Researcher: The target is a DUF952 domain-containing protein from Dikarya.

Target sequence: MAEPDPLKPTYVYKLTPSTTPPPSPLPSILPVSPLDRSSGFIHLSTSLQVLNTLKFFFPSDPKVFVLRIPYSGDVEKNIRWEDPKAEVCGPRGGEGMFPHLYNGLKLGEDEVDSVRVLERDLDKEDGWEEALKNAEGWLVY

Starting nanobody, numbered sequentially along the chain: DVQLQESGGGLVQAGGSLRLSCAASGSVDSFWVMGWWRQAPGKEREFVARILFGGETDLADSVKGRFTISIDSAENTLALQMNRLKPEDTAVYYCFAFGRNLYWGQGTQVTVSS

Here is the predicted structure of the unmutated complex.
């Protein structure tokens, strides 16, 4: 039997800004961000990477939508673990390696199993840390 | 292993301008987010501006219209152009770069006198 791999995530996550809230219910294909379009893949994060993405990618947003995506099936098959600019491939779950989804820029109801809103106080340096405490049972590796 | 070094801080009168630079020991094009945070005495650090690989920028509301963030690939620097400075802009300004890891500079003091 294969041993459990502690570096294999259960979920990967897409963060979207409050200015482009995902429709409810989710469509089959969400709008593609300019970054994802120019990259040719969907930028995702593990639960361990979400905080820094929030702090440094979404520092002025009062809220961010987090789309939770099971790491299985076609999603898992089409993820490469790379540095953010896709110049270096590395091991799954490795330091500085991010899950990049190479599936033709498709993300929607077929991939996402849950959506959560994170809200924070813009006046607090640790506002995103506080927001993540409210999601700790949902935001799992 | 990446080192960031800020420069360009100093004393300026209200209404004046300063240009901060952040030099990186590696290529500035190797990061997907670079930017600036600041910390005034007795206050928490606050976001100022960030720029994404590909050029999209975001700025704190308090500095929109006055500050501009840019990357100069030829000089291998991140810049913050600060115009119409106010006393409340007085702070230590820290450069950051986010790529495989998160890196911070040691800060440069900006002081705006009334």
């Amino acid at each position: 039997m294969a041993e459990p791999d502690p570096l294999k995530p259960t979920y990967v996550y897409k963060l979207t800004p409050s200015t482009t809230p995902p429709p409810s219910p989710l469509p089959s294909i969400l709008p593609v961000s300019p970054l994802d379009r120019s990259s040719g893949f969907i930028h995702l994060s593990t639960s361990l990477q979400v905080l820094n993405t929030l702090k440094f990618f979404f520092p002025s947003d009062p809220k961010v939508f987090v789309l939770r995506i099971p790491y299985s099936g076609d999603v898992e098959k089409n993820i490469r673990w790379e540095d953010p600019k896709a110049e270096v491939c590395g091991p799954r779950g490795g330091e500085g390696m991010f899950p990049h989804l190479y599936n033709g820029l498709k993300l929607g109801e077929d991939e996402v199993d849950s959506v959560r809103v994170l809200e924070r106080d813009l006046d607090k340096e640790d506002g995103w840390e506080e927001a993540l405490k409210n999601a700790e049972g949902w935001l799992v590796y | 292993d990446v080192q960031l070094q800020e420069s360009g801080g100093g004393l300026v009168q209200a209404g004046g301008s300063l240009r901060l630079s952040c030099a990186a020991s590696g290529s500035v094009d190797s990061f997907w987010v670079m930017g600036w945070w600041r910390q005034a005495p007795g206050k928490e650090r606050e976001f100022v501006a960030r720029i994404l690989f590909g050029g999209e920028t975001d700025l704190a509301d308090s500095v929109k219209g006055r500050f501009t963030i840019s990357i100069d690939s030829a000089e291998n620097t991140l810049a913050l152009q600060m115009n119409r400075l106010k006393p409340e802009d007085t702070a230590v300004y820290y450069c950051f770069a986010f790529g495989r890891n998160l890196y911070w500079g040691q800060g440069t003091q900006v002081t705006v006198s009334s």

All structures and binding outcomes discussed here are computational predictions, not experimental measurements.

Take V33D+L52G first. What do those two residues do in the starting design, and how does the double change fare?

Modeller: V33 is in CDR1 and L52 in CDR2, and both rest against the target's F57. The design with both changes ranks far worse, so the starting nanobody remains the running best. The calculation no longer settles on a trustworthy placement, so there are no new contacts to read. A likely reason is that an acid and a bare glycine give a greasy phenylalanine little to hold, though the pair can't be split into separate effects.

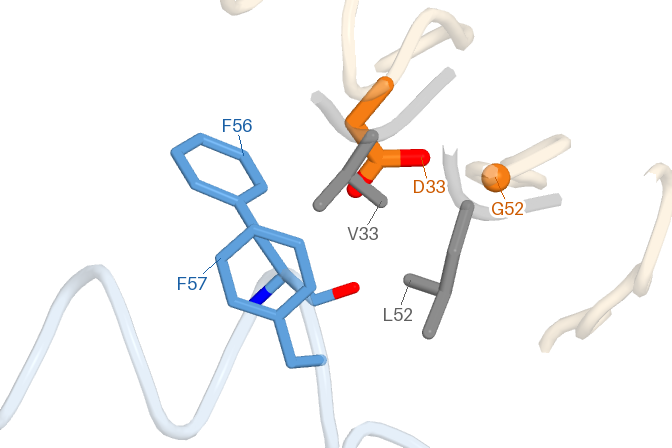
V33D+L52G, with the old side chains in gray, the new ones in orange and the target's F56 and F57 in blue. The close-ups each come from a single predicted structure, whose polar contacts are dashed; the text goes by what most predictions agree on, which may be fewer bonds.

Researcher: Next is V33W+F96Y. This keeps both positions aromatic or greasy. What is there to begin with?

Modeller: V33 touches the target's F57, and F96, in CDR3, touches the target's F56. This design is strongly disfavored by the calculation, and the running best is unchanged. Again no reliable pose emerges. Tryptophan is much larger than valine, so crowding at position 33 is a reasonable suspicion, but F96Y came along with it and could share the blame.

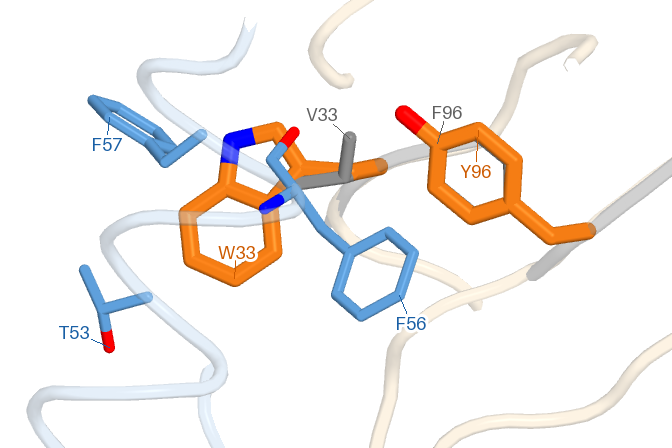
V33W+F96Y laid onto the earlier design's pose, near the target's T53, F56 and F57.

Researcher: Now F53I+L102V, one change in CDR2 and one in CDR3. Both swap a larger hydrophobic residue for a smaller one.

Modeller: In the starting design, F53 lies against the target's K85, and L102 against its F56. The double change comes out ahead in the prediction, so I53 and V102 are both carried forward in a new running best. I53 still meets K85, while V102 keeps F56 and adds N52. Nearby, the binder's R100 now reaches G96 as well as D83. Perhaps compact aliphatic side chains are enough at these two places, but nothing here says which change matters more.

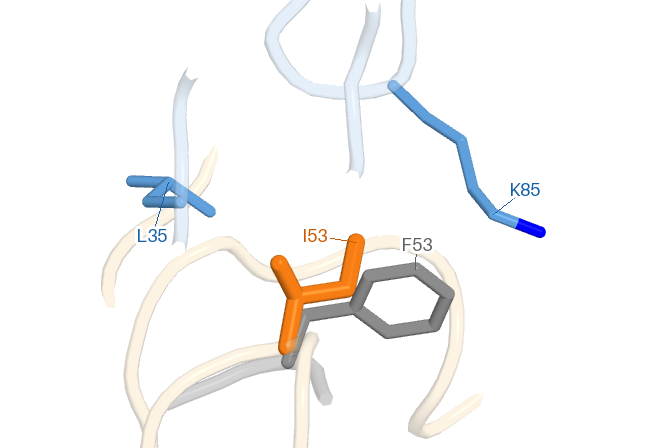
F53I, close to the target's L35 and K85.

Researcher: With I53 and V102 in place, what about R100Y in CDR3?

Modeller: R100 touches the target's D83 and G96. Replacing it is expected to hurt: the design ranks worse, and R100 stays. Y100 meets E95 and G96 but no longer D83, and the binder's V102 loses its contact with N52. The plain chemical inference is charge. Arginine is positive and suits a patch containing acids such as D83 and E95, whereas tyrosine is neutral.

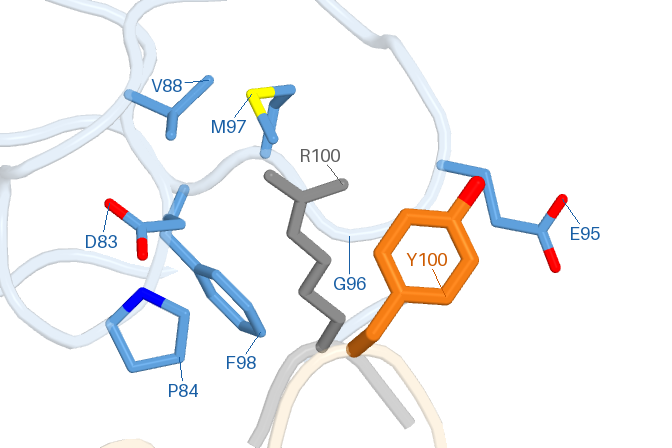
R100Y, among target residues including D83, E95 and G96.

Researcher: G99F+V102T is also in CDR3. What do the old residues contribute?

Modeller: G99 has only marginal contact, near the target's P84 and F98. V102 touches N52 and F56. The design with both changes ranks far worse, and the running best keeps G99 and V102.

Researcher: Does the new phenylalanine fail to find the target?

Modeller: No, F99 touches D83, P84 and K85, and T102 still touches F56. W32 also gains L35, and R50 gains a hydrogen bond to the backbone of F56. The cost shows up next door, where the binder's F98 loses both N52 and F56. That loss may explain much of the drop, but the two changes can't be told apart here.

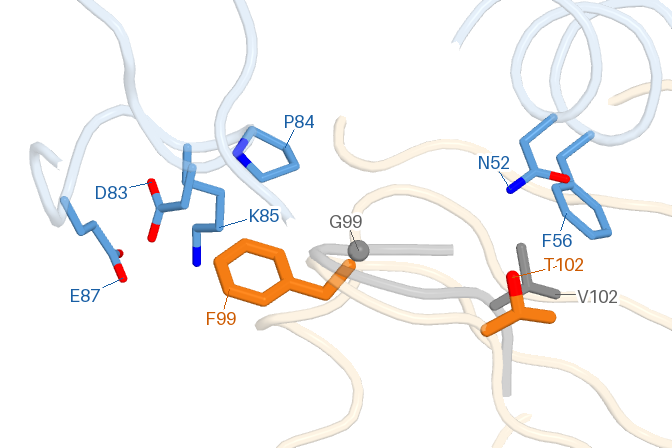
G99F+V102T, near target residues including N52, F56, D83, P84 and K85.

Researcher: Then W32M, in CDR1. What does the tryptophan hold?

Modeller: W32 touches the target's F57, P84 and F98, and its side chain hydrogen-bonds to the backbone of P84. Even so, the change is favored by the calculation. The design ranks better, and M32 joins I53 and V102 in the running best. M32 touches only L35 and P84, so the contact list does not explain the gain. At most, it suggests that a flexible, greasy side chain can serve here without an aromatic ring.

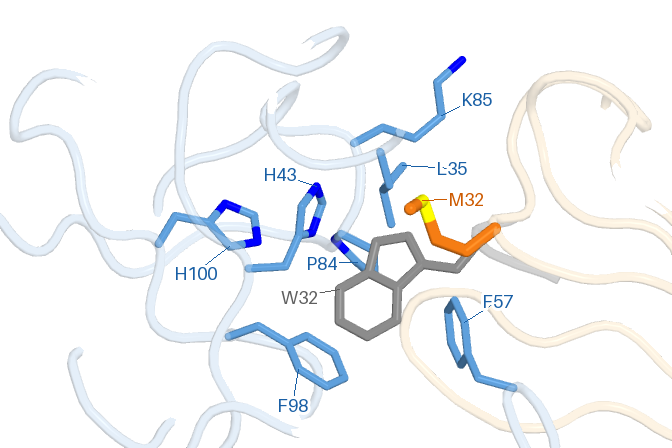
W32M, beside target residues including L35, F57, P84 and F98.

Researcher: F98S changes a CDR3 phenylalanine to a small polar residue. The target has an F98 too, so which contacts belong to the binder's?

Modeller: The binder's F98 touches four target residues: N52, F56, F57 and the target's own F98. With serine there, the design comes out behind in the prediction, and the running best keeps its phenylalanine. S98 holds no lasting contact with the target. The likely reason is simple: serine is too small and too polar to replace an aromatic side chain among other aromatics.

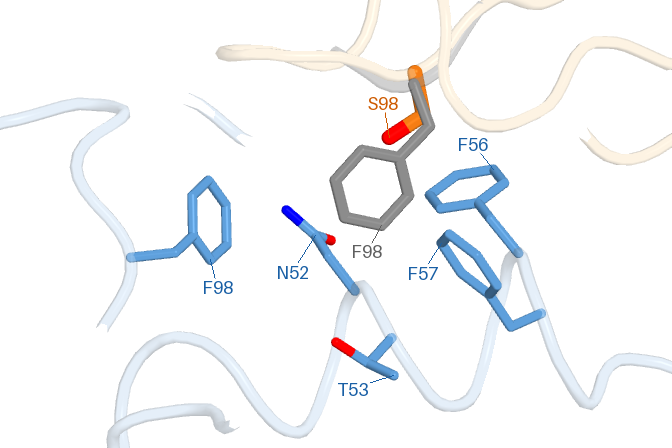
F98S, near the target's N52, T53, F56, F57 and F98.

Researcher: Two positions earlier, F96S makes the same kind of swap. Is the setting similar?

Modeller: It is sparser, since F96 touches only the target's F56. The F96S design ranks about level with the running best, which is kept as it was. S96 still touches F56, and so now do V33 and W37, while R50 gains a hydrogen bond to that residue's backbone. W104 lets go of F56. Neighbors crowding around the same phenylalanine may make up for the lost ring.

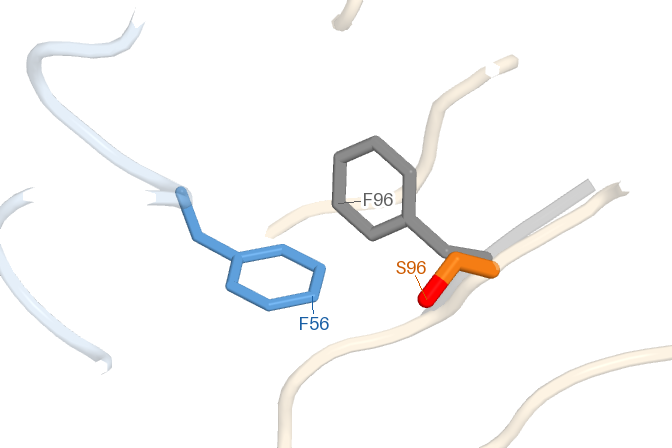
F96S, next to the target's F56.

Researcher: What about R50Y in CDR2?

Modeller: The side chain of R50 hydrogen-bonds to the backbone of the target's F57 and rests on P59. R50Y ranks worse, so the arginine stays.

Researcher: Which of those contacts goes missing?

Modeller: Neither. Y50 keeps the hydrogen bond and P59, and adds contact with the side of F57. D58 even moves out of the range where its negative charge sat near the target's D61. The contacts therefore don't explain the result. Loss of arginine's positive charge is one possibility, but only that.

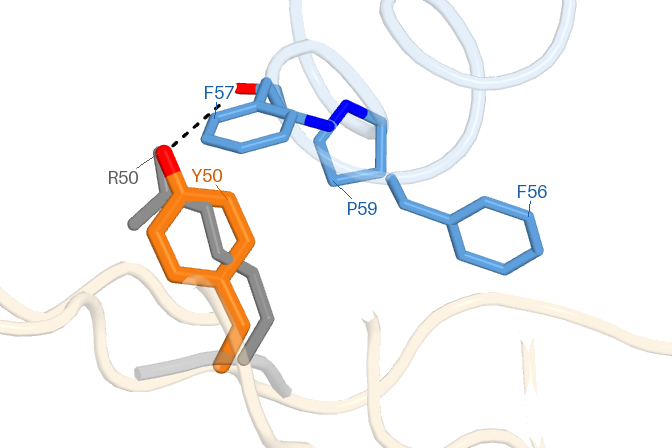
R50Y, around the target's F56, F57 and P59.

Researcher: V33W+R100F brings tryptophan back to position 33, this time with a change in CDR3.

Modeller: In the running best, V33 touches the target's F57, and R100 touches D83 and G96. The pair ranks far worse and is not carried forward. No dependable pose comes out, so new contacts can't be described. A bulky residue at 33 and the loss of positive charge at 100 could each contribute. V33W has now been disfavored with two different partners, which deepens the suspicion about it without isolating it.

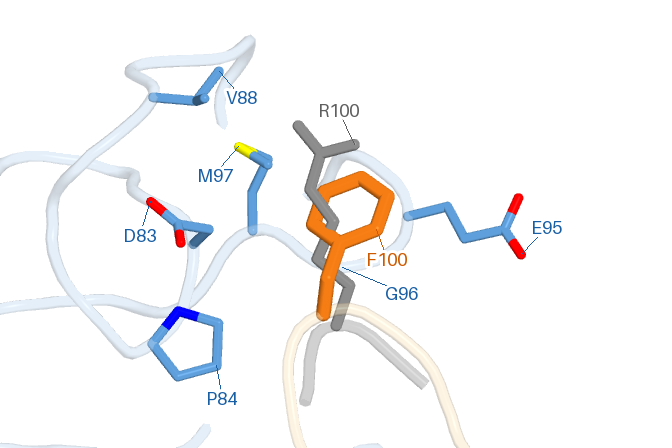
R100F laid onto the earlier design's pose, near target residues including D83, E95 and G96.

Researcher: D29E+F98W keeps an acid in CDR1 and an aromatic in CDR3. What are the old contacts?

Modeller: D29 makes a hydrogen bond from its own backbone to the target's K85. The binder's F98 touches N52, F56, F57 and the target's F98. The double change is expected to hurt badly, ranking far worse, and the running best stands.

Researcher: Are those contacts broken?

Modeller: Not at either position. E29 keeps the backbone hydrogen bond, and W98 keeps all four neighbors and adds T53. Only V102 loses something, its touch on N52. The contacts don't account for so large a drop. Tryptophan's extra size may strain a site that already holds phenylalanine, but D29E was never tried alone.

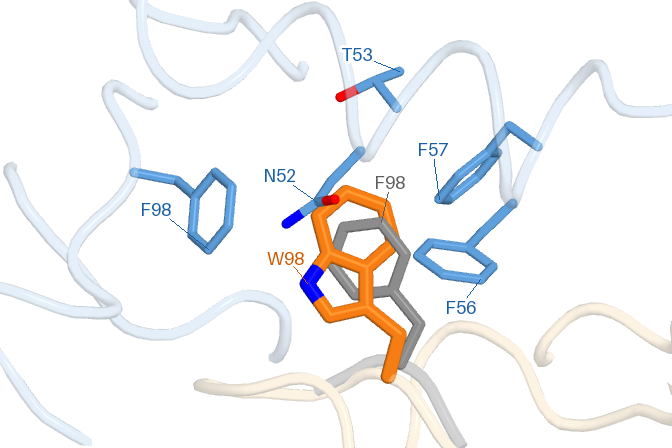
D29E+F98W, showing W98 with the target's N52, T53, F56, F57 and F98.

Researcher: G99L puts a greasy side chain on that CDR3 glycine, this time by itself.

Modeller: G99 makes only slight contact near the target's P84 and F98. With leucine, the design is neither favored nor disfavored, and the running best keeps glycine. L99 does settle against P84, and W37 picks up F56, but D29's backbone hydrogen bond to K85 disappears. Those gains and losses may roughly cancel.

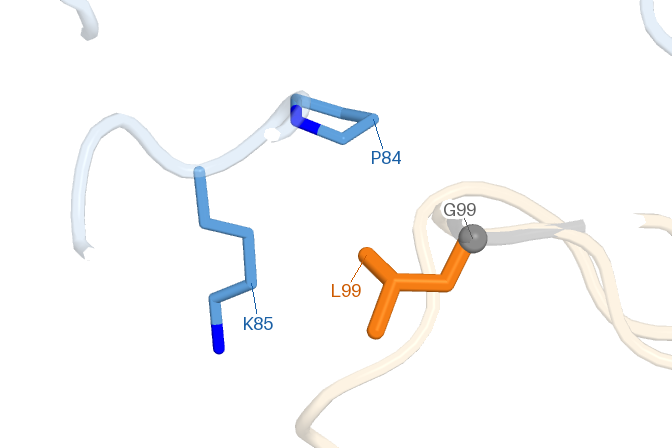
G99L, close to the target's P84 and K85.

Researcher: Back in CDR1, how does M32L compare with the methionine now carried forward?

Modeller: M32 touches the target's L35 and P84. The leucine version ranks about the same, so M32 stays. L32 meets H43, F57, P84 and K85 but gives up L35. Elsewhere, W37 gains F56, and E44's side chain loses its hydrogen bond to the backbone of E125. Both residues are flexible and hydrophobic, which fits the near tie.

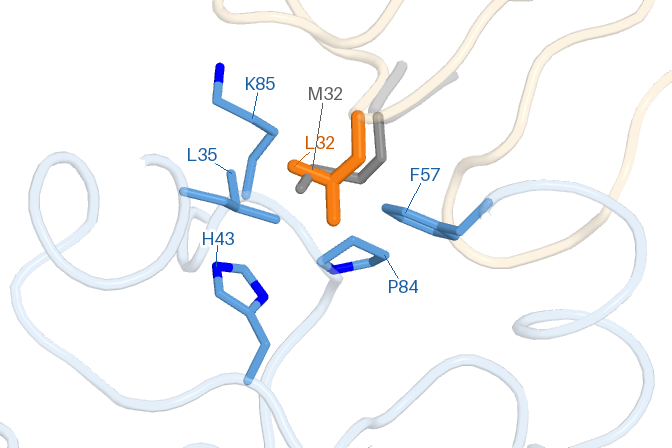
M32L, among the target's L35, H43, F57, P84 and K85.

Researcher: And I53A, trimming the CDR2 isoleucine?

Modeller: I53 touches the target's K85. The alanine design shows no clear difference in rank, and I53 is retained. A53 still reaches K85, now joined there by M32. The binder's F98 gains P84, and R100's side chain gains a hydrogen bond to the backbone of E95, while V102 loses N52. Position 53 seems to need little bulk, perhaps because its neighbors share the work.

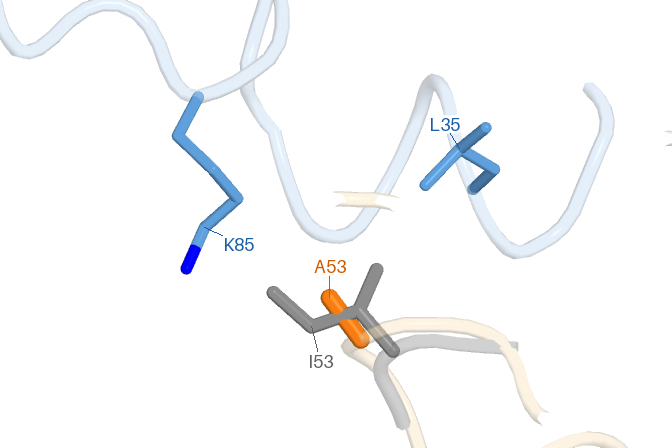
I53A, near the target's L35 and K85.

Researcher: F96D+G99S puts an acid where the CDR3 phenylalanine sits and a small polar residue on the glycine. What do they replace?

Modeller: F96 touches the target's F56, and G99 has only its slight contact near P84 and F98. The pair finishes level with the running best, which again stays put. D96 still touches F56, S99 is as marginal as the glycine was, and W37 gains F56. Position 96 appears tolerant of polarity, presumably because it contributes little on its own.

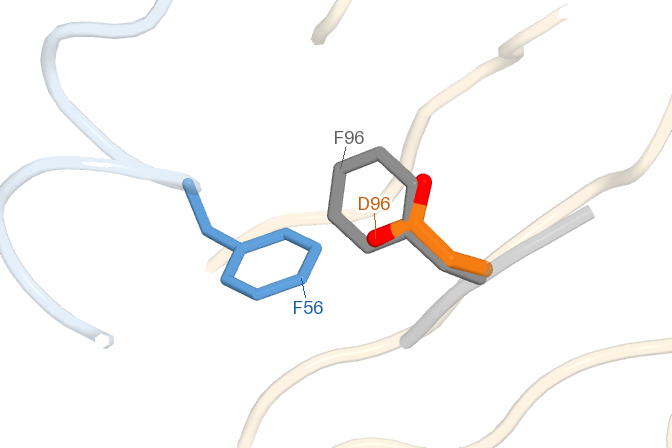
F96D, beside the target's F56.

Researcher: Now F98R. Could a long, charged side chain replace the binder's phenylalanine?

Modeller: That phenylalanine touches the target's N52, F56, F57 and F98. Arginine is disfavored by the calculation: the design ranks worse, and F98 stays. R98 gains a hydrogen bond to T53 and keeps F57 and the target's F98, but loses N52 and F56. One polar bond probably doesn't repay placing a charge where an aromatic ring sat among greasy neighbors.

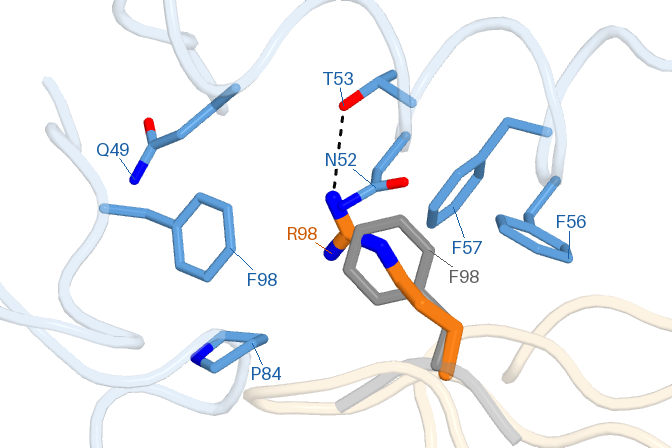
F98R, near target residues including N52, T53, F56, F57 and F98.

Researcher: Which design stands at the end?

Modeller: The one carrying W32M+F53I+L102V. It ranks far better than the starting nanobody, and its predicted interface is a confident one.

Final design: DVQLQESGGGLVQAGGSLRLSCAASGSVDSFMVMGWWRQAPGKEREFVARILIGGETDLADSVKGRFTISIDSAENTLALQMNRLKPEDTAVYYCFAFGRNVYWGQGTQVTVSS

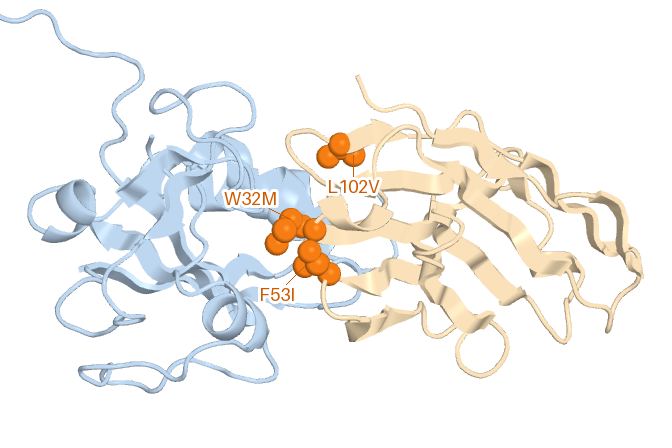
The whole final complex, with the target in pale blue, the nanobody in pale orange, and the side chains that differ from the start as orange spheres.

Researcher: So what does this target want from a binder?

Modeller: The predictions favor a greasy core with positive charge at its edge. The clearest anchor is the binder's F98, set among the target's N52, F56, F57 and F98. Serine and arginine both rank worse there, and tryptophan fares badly alongside D29E, so phenylalanine is the side chain to keep.

Position 100 favors arginine, near D83 and G96: tyrosine alone ranks worse, and phenylalanine fails in company with V33W. Arginine is also preferred at 50, although the contacts don't show why.

At 33, against F57, a modest hydrophobic residue looks safest. Aspartate and tryptophan both accompany heavy losses, but always with a second change. L52 touches F57 too, and its only test, as glycine, was one of those pairs.

Position 32 favors a flexible hydrophobic residue, methionine or leucine, over tryptophan. Position 53, by K85, accepts isoleucine or alanine. Valine at 102 suits N52 and F56, though its gain arrived together with F53I, and threonine was tried only with G99F.

Positions 96 and 99 are forgiving: serine or aspartate at 96 and leucine or serine at 99 change little, while phenylalanine at 99 is suspect. What the predictions advise against is a small or charged residue at 98, the loss of arginine at 50 or 100, and the assumption that more contacts mean a better design.